A nanobody against the branch migration subunit RuvA

The target was RuvA from Bacteroidota, a subunit of the complex that drives Holliday junction branch migration. The site combined a strand and loop at Tyr11 to Gln16, a helix carrying Val32 to Glu36, and a second helical stretch from Asn83 to His91, with Lys113 nearby.

Target sequence: MYYFLEGTVEYLQPTQCVLNVNGVGWQLQISVFTFEKLVVGQKFRLFTHLIVREDAHVLYGFLSESEREIFQQLISVSGVGANTARLILSHLRVDELVEVIASGNVNRLKAVKGIGAKTAERLIIDLRDKVASITENYAVKSTTSNTKAAKDALSALEVLGYPRPVASKVVDKIVQENPFLDVESIIKLALKNL

Starting nanobody: QVQLVESGGGLVQAGGSLRLSCAASGSISEMLGMGWYRQAPGKQRELVAAITSRGYTKYADSVKGRFTLSRDNAKNTVYLQMNSLKPEDTAVYYCNVALVYEYWGQGTQVTVSS

Predicted starting complex, target first:
């Protein structure tokens, strides 16, 4: 239903955020890693997954399509609900999760609250082939998007008259700390530091 | 079940300092984050400072450089050192512990007189 929401972060907690999208406040459940990357007052695009319960609609938000796809695969496994999947993605980055599943590391999965041996084994068996495919797409998309946005931001700063060596330093630091920002956000942050 | 005890609020003159403390007891083994939020009358509750389970610390822009969050893991306690206090810092300060869901303390009043 909702593919993504793009708006300004109005409220932020380790477990949730609110995006202001043209005056509509959208509450999204998020991972700790997403919390760390979001900045109150700045614009982000979050890819979404809607869970409909009898008395509630719960929207989950992700910084990338591949993270959302991995979340969707996690909740497809018997014994793994949406909150458990969010906990998994709060303890393991996407690349770590793929390695844990591929190597059959039951103990690493059991370390997440709510995951016993049976569920950890089910996760490994059910997802081994699926998560590797997703991360191949993730790596390609992330590299392309990050490189292009940084390049475009640097070009814009040069047009505005900033020396390339100074602008490049600032842009590189911003992208390292915030790898999913769009060009406009990179420029805004860079101008604060030039 | 998690129990939160805040302390350290009070009345202070502008430019002064206070140190807030929040001790968490109960089952917090899968804590995703701990921190401080504040609510002034008629306003929404806002993030002041939080530390994640990974040790990442986030501050509101309005308090950066003036407030310092620290954690004593042995006591499951977070501290908020508030320096250079301004009248706009006047609010009820709430401790928050984020597990799967959020737990809130009862709040401690901080009042900064001009």
């Amino acid at each position: 239903m909702y593919y993504f929401l793009e708006g300004t972060v109005e409220y932020l907690q380790p477990t949730q955020c609110v995006l202001n999208v043209n005056g509509v406040g959208w509450q999204l459940q998020i991972s700790v890693f997403t919390f760390e990357k979001l900045v109150v007052g700045q614009k982000f695009r979050l890819f979404t997954h809607l869970i409909v319960r009898e008395d509630a609609h719960v929207l989950y938000g992700f910084l990338s399509e591949s993270e959302r796809e991995i979340f969707q695969q996690l909740i497809s496994v018997s014994g793994v609900g949406a909150n458990t999947a969010r906990l998994i993605l709060s303890h393991l980055r996407v690349d770590e999760l793929v390695e844990v599943i591929a190597s059959g590391n039951v103990n690493r999965l059991k370390a997440v609250k709510g995951i016993g041996a049976k569920t950890a084994e089910r996760l490994i068996i059910d997802l081994r082939d699926k998560v590797a495919s997703i991360t191949e797409n993730y790596a390609v998309k992330s590299t392309t998007s990050n490189t292009k946005a940084a390049k475009d931001a640097l070009s814009a700063l040069e047009v505005l008259g900033y020396p390339r060596p100074v602008a490049s330093k600032v842009v590189d630091k911003i992208v390292q700390e915030n790898p999913f920002l769009d060009v406009e956000s990179i420029i805004k942050l860079a101008l604060k530091n030039l | 079940q998690v129990q939160l005890v805040e302390s350290g609020g009070g009345l202070v003159q502008a430019g002064g300092s206070l140190r807030l403390s929040c001790a968490a007891s109960g089952s917090i083994s899968e804590m995703l984050g701990m921190g401080w939020y504040r609510q002034a009358p008629g306003k929404q509750r806002e993030l002041v400072a939080a530390i994640t389970s990974r040790g990442y610390t986030k501050y509101a822009d309005s308090v950066k450089g003036r407030f310092t969050l620290s954690r004593d893991n042995a006591k499951n306690t977070v501290y908020l050192q508030m320096n250079s206090l301004k009248p706009e810092d006047t609010a009820v300060y709430y401790c928050n512990v984020a597990l799967v869901y959020e737990y809130w303390g009862q709040g401690t009043q901080v009042t900064v007189s001009s």

Residues are numbered sequentially along each chain, without an antibody numbering scheme, and all mutations were in the nanobody. Every structure and binding outcome here was computed, and none was measured. Each variant was compared with the baseline, the best design up to that point.

1. Leu32Ile/Gly33Ser/Glu102Arg altered CDR1 and CDR3. Leu32 had packed against target Val32 and Leu87, Gly33 had grazed target Pro14, and Glu102 had hydrogen-bonded to target Gln13, Thr15 and Gln16. Predicted binding was greatly reduced, and no reliable pose emerged. Replacing a compact hydrogen-bond acceptor with a long cation may have disrupted the polar cluster, but the three mutations could not be separated.

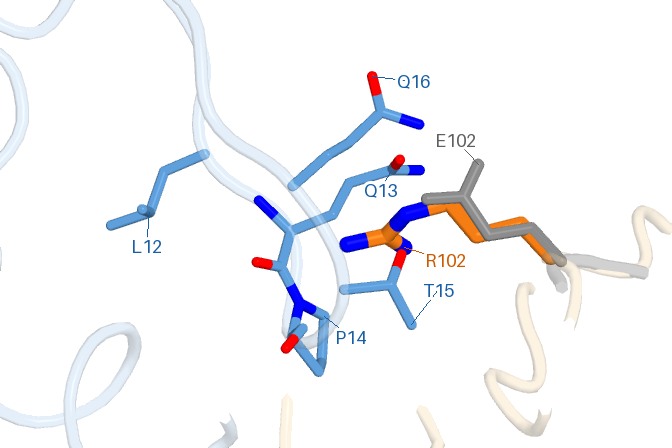
Glu102Arg is overlaid on the starting pose near target Gln13, Thr15 and Gln16, with the old side chain gray, the new one orange and target residues blue. Dashes in these pictures mark polar contacts in a single prediction; some don't hold up in repeat predictions, and the text doesn't count them.

2. Leu99Gly removed a CDR3 side chain that had only brushed target Thr15 and Arg86. The modelled interface improved greatly, and this became the baseline. Gly99 made equally little contact, but nanobody Leu32 gained packing against target Thr15 and Ser90, while a few contacts elsewhere lapsed. Glycine probably relieved crowding or allowed a more suitable loop conformation.

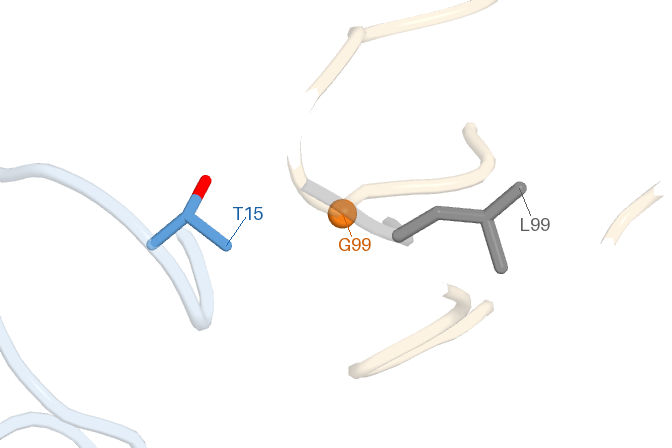
Leu99Gly is shown beside target Thr15.

3. Ser53Tyr/Ala98Ser/Val100Asp changed CDR2 and CDR3. Ser53 had scarcely reached target Val32, Ala98 had rested on target Pro14 and Thr15, and Val100 on target Leu87. The variant was more likely to bind, by the model, and all three mutations were carried forward. Tyr53 packed against target Val32, Ser90 and His91, hydrogen-bonding to the last two. Ser98 added a hydrogen bond to target Gln13, and Asp100 formed a salt bridge with target Lys113. Any of these could have contributed.

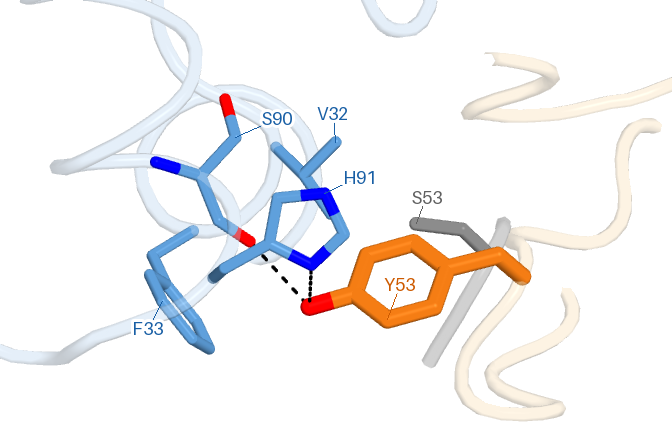
Ser53Tyr is shown with target Val32, Phe33, Ser90 and His91.

4. Leu32Val/Tyr56Ile/Ser98Ala touched all three CDRs. Leu32 had packed against target Val32, Leu87, Ser90 and His91, while Tyr56 had hydrogen-bonded to the backbone of target Glu36, and Ser98 to target Gln13. The modelled interface deteriorated sharply. Both hydrogen bonds disappeared, and the valine reached only target Val32. It may have been too short to span the two helices, though its effect was not isolated.

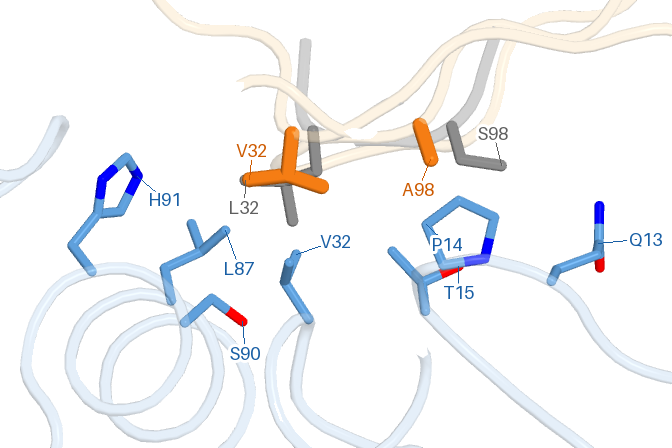
Leu32Val and Ser98Ala are shown with target Gln13 to Thr15, Val32, Leu87, Ser90 and His91.

5. Glu30Arg reversed the charge of a CDR1 residue that had lain against target Lys113. Predicted binding was essentially unchanged, and the baseline was kept. Arg30 hydrogen-bonded to target Thr84 and packed on Leu87, and the backbone of nanobody Gly99 bonded to target Arg86. The salt bridge from nanobody Asp100 to target Lys113 was lost, so gains and losses may have cancelled.

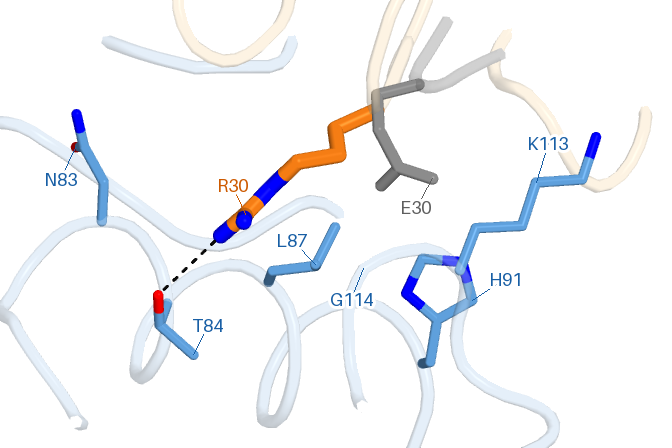
Glu30Arg is shown with target Thr84, Leu87, His91 and Lys113.

6. Lys58Trp replaced a CDR2 lysine that had packed against target Leu12, Phe35 and Glu36 and hydrogen-bonded to the backbone of Glu36 and Leu38. This single mutation was predicted to destabilize the complex severely, leaving no dependable pose. Lysine offers a slender hydrocarbon stem and an amine suited to the exposed carbonyls at a helix end. A rigid, bulky indole presumably could not reproduce that combination.

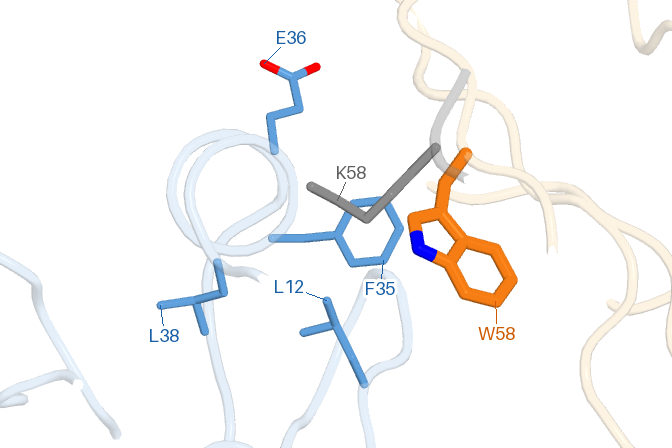
Lys58Trp is shown with target Leu12, Phe35, Glu36 and Leu38.

7. Tyr53Ser/Gly99Lys/Glu102Gln altered CDR2 and CDR3. Tyr53 had engaged target Val32, Ser90 and His91, Gly99 had made only marginal contact, and Glu102 had hydrogen-bonded to target Gln13 and Thr15. By the model, the variant was far less likely to bind. Gln102 kept both bonding partners, but Ser53 made no stable contact and Lys99 added almost none. Loss of the aromatic ring and renewed bulk at position 99 were both plausible causes.

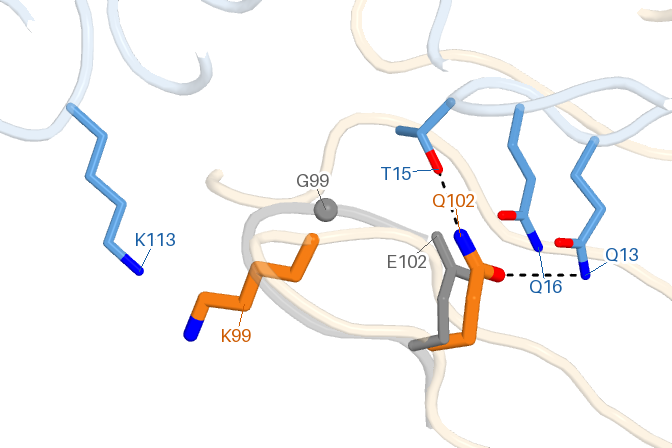
Glu102Gln and Gly99Lys are shown with target Gln13, Thr15, Gln16 and Lys113.

8. Tyr56Phe removed the hydroxyl from a CDR2 residue that had packed on target Glu36 and hydrogen-bonded to its backbone. The modelled interface was neither better nor worse, and tyrosine was retained. Phe56 kept the packing without the hydrogen bond, suggesting that this bond contributed little.

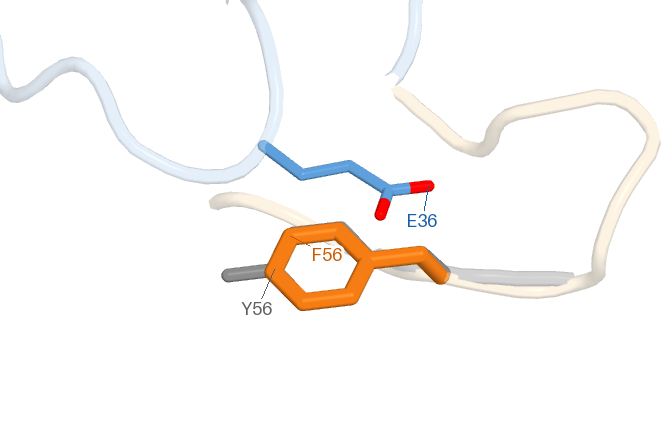
Tyr56Phe is shown beside target Glu36.

9. Glu30Trp/Arg54Met/Gly99Gln replaced two charged residues and the CDR3 glycine. Glu30 had contacted target Lys113, and Gly99 had lightly touched target Thr15 and Arg86. Arg54 had packed on target Phe33 and formed a salt bridge with Glu36, though close to the like charge of target Arg93. Predicted binding fell steeply, and the model found no convincing pose. The lost salt bridge or the added bulk at positions 30 and 99 could have been responsible.

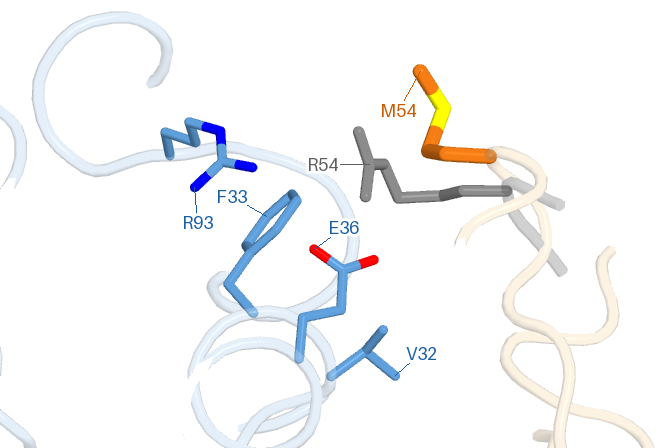
Arg54Met is shown with target Val32, Phe33, Glu36 and Arg93.

10. Gly33Ala/Thr57Glu/Ser98Ala made one change in each CDR. Gly33 had skimmed target Pro14, Thr57 had lacked a steady contact, and Ser98 had packed on target Pro14 and Thr15 while bonding to Gln13. The combination was predicted to stabilize the complex and became the baseline. Both alanines packed against target Pro14, while Glu57 made no lasting contact. Nanobody Leu47 and Ala50 gained packing on target Phe35, although Leu32 lost some of its own. Small methyl groups may have suited the proline ring, but no mutation could be credited alone.

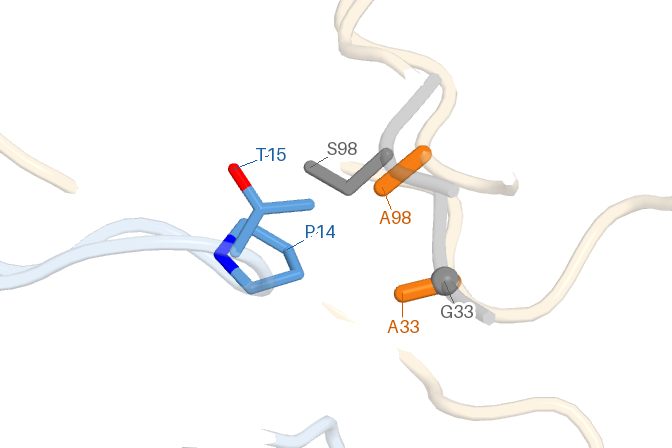
Ser98Ala and Gly33Ala are shown with target Pro14 and Thr15, the earlier nanobody overlaid on the variant's pose.

11. Thr52Leu/Tyr53Val/Arg54Leu made three consecutive CDR2 positions aliphatic. Thr52 had packed on target Val32, Phe35 and Glu36 and hydrogen-bonded to Glu36, and Tyr53 had bonded to the backbone of target Ser90 and His91. In this baseline, Arg54 had bonded to the target His91 backbone and paired with Glu96. The modelled interface deteriorated badly. Leu52 retained some packing, but the other two residues largely disengaged. Their side chains could not supply the hydrogen bonds or charge that this patch appeared to favor.

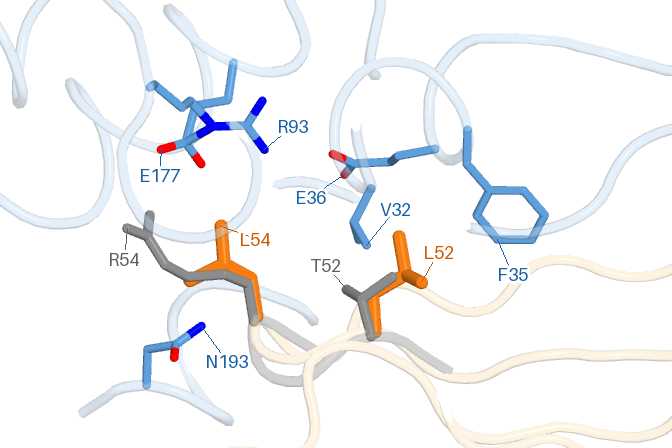
Arg54Leu and Thr52Leu are shown with target Val32, Phe35, Glu36 and Arg93, the earlier nanobody overlaid on the variant's pose.

12. Ala50Lys lengthened a CDR2 residue that had packed against target Phe35. Predicted binding was strongly reduced. Lys50 touched both target Pro14 and Phe35, but nanobody Leu47 lost its contact with Phe35, and nanobody Lys58 lost a hydrogen bond and some packing. A long, charged side chain in this nonpolar space probably displaced its neighbors.

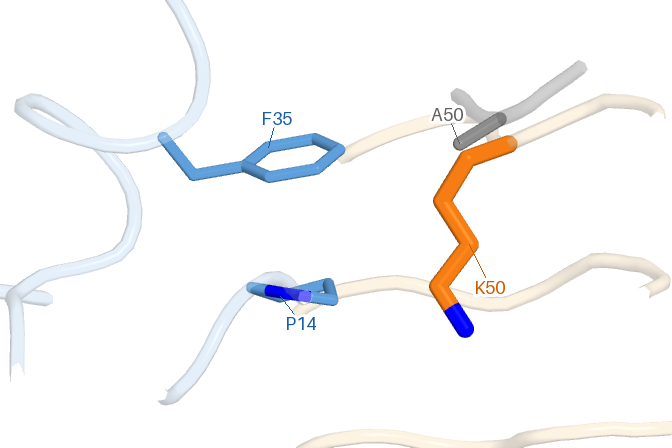
Ala50Lys is shown with target Pro14 and Phe35.

13. Tyr56Asn exchanged the ring lying against target Glu36, and its hydrogen bond to that residue's backbone, for a small amide. The variant was about as likely to bind, by the model, and the baseline stood. Asn56 still packed on target Glu36 but lacked the bond. Together with Tyr56Phe, this suggested that neither the hydroxyl nor the ring was essential.

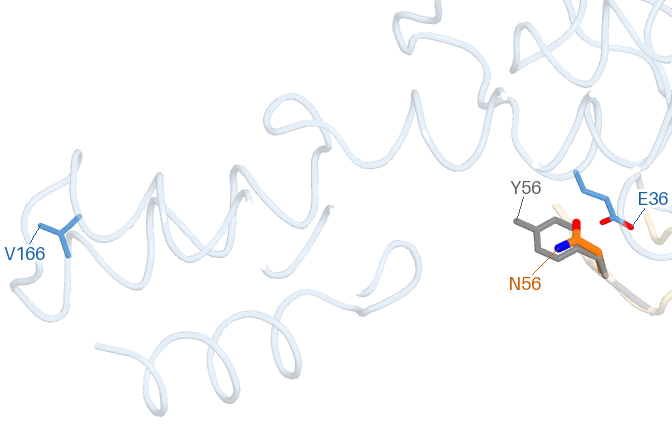
Tyr56Asn is shown with target Glu36 and Val166.

14. Glu30Tyr/Ala33Gln/Arg54His changed CDR1 and CDR2. Glu30 had hydrogen-bonded to target His91, Ala33 had packed on target Pro14, and Arg54 had engaged target Phe33, His91 and Glu96. The mutations were predicted to destabilize the complex considerably. Tyr30 lay against target Ala111 to Lys113, Gln33 still touched target Pro14, and His54 bonded to the backbone of target Ser90. These contacts apparently did not compensate for losses that included the salt bridge to target Glu96 and one hydrogen bond from nanobody Tyr53.

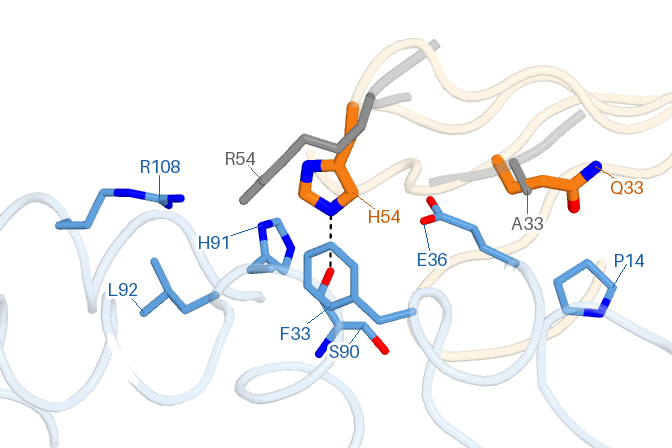
Arg54His and Ala33Gln are shown with target Pro14, Phe33, Ser90 and His91.

15. Glu30Ser/Tyr53Ser/Glu102Gln replaced three hydrogen-bonding residues. Glu30 had bonded to target His91, Tyr53 to the backbone of target Ser90 and His91, and Glu102 to target Gln13 and Thr15. The modelled interface worsened markedly. Gln102 kept most of its contacts, whereas Ser30 only packed on target Lys113 and Ser53 held no steady contact. Losing the bonds around target His91 was a likely cause, although here, as in variant 7, Tyr53Ser was accompanied by Glu102Gln.

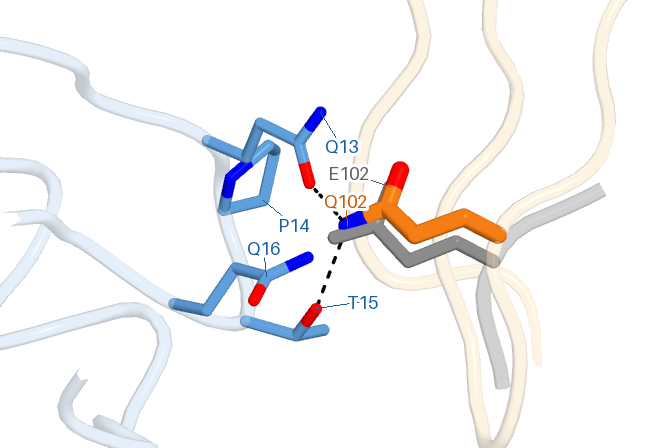
Glu102Gln is shown with target Gln13, Pro14, Thr15 and Gln16.

16. Leu32His placed an imidazole where the CDR1 leucine had packed against target Val32 and His91. The variant was much less likely to bind, by the model. His32 packed on target Val32 and Ser90, and nanobody Glu30 lost its hydrogen bond to target His91. A flat, polar ring probably fitted this space less well than leucine.

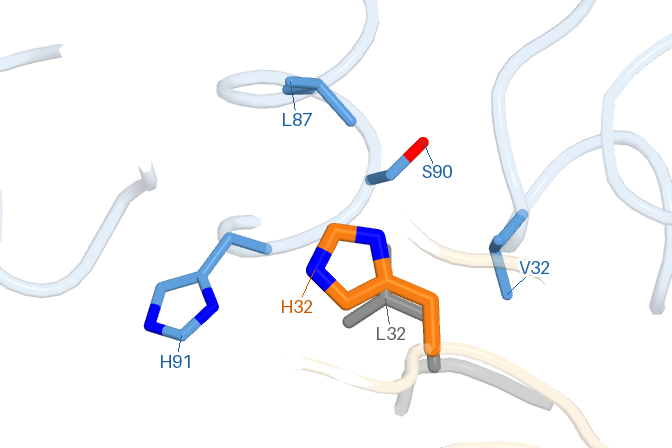
Leu32His is shown with target Val32, Leu87, Ser90 and His91.

The best design overall was variant 10, which differed from the start by Gly33Ala/Ser53Tyr/Thr57Glu/Leu99Gly/Val100Asp. Its predicted binding was greatly improved over the start, and its interface was modelled with confidence.

Final nanobody: QVQLVESGGGLVQAGGSLRLSCAASGSISEMLAMGWYRQAPGKQRELVAAITYRGYEKYADSVKGRFTLSRDNAKNTVYLQMNSLKPEDTAVYYCNVAGDYEYWGQGTQVTVSS

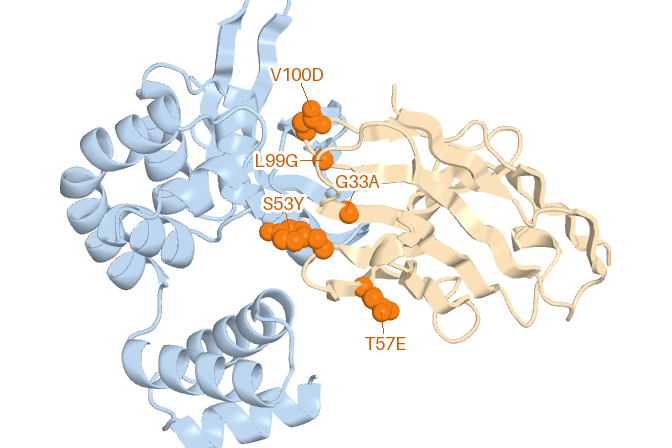
The whole final complex is shown with the target pale blue, the nanobody pale orange and the side chains that differ from the start as orange spheres.

The predictions favored nonpolar packing bordered by polar contacts. The clearest preferences, each from a single mutation, were for glycine at nanobody position 99, leucine at 32 against target Val32, a small alanine at 50 against target Phe35, and lysine at 58 against the target backbone around Glu36. Evidence from combined mutations favored alanines at 33 and 98 on target Pro14, Thr52 bonding to target Glu36, Tyr53 reaching target Ser90 and His91, and Arg54 pairing with target Glu96. It also supported Asp100 beside target Lys113 and Glu102 against target Gln13 and Thr15. Position 56 tolerated phenylalanine or asparagine, and position 30 tolerated arginine. The predictions argued against bulk at 50, 58 or 99, a polar ring at 32, and stripping the polar groups from positions 52 to 54.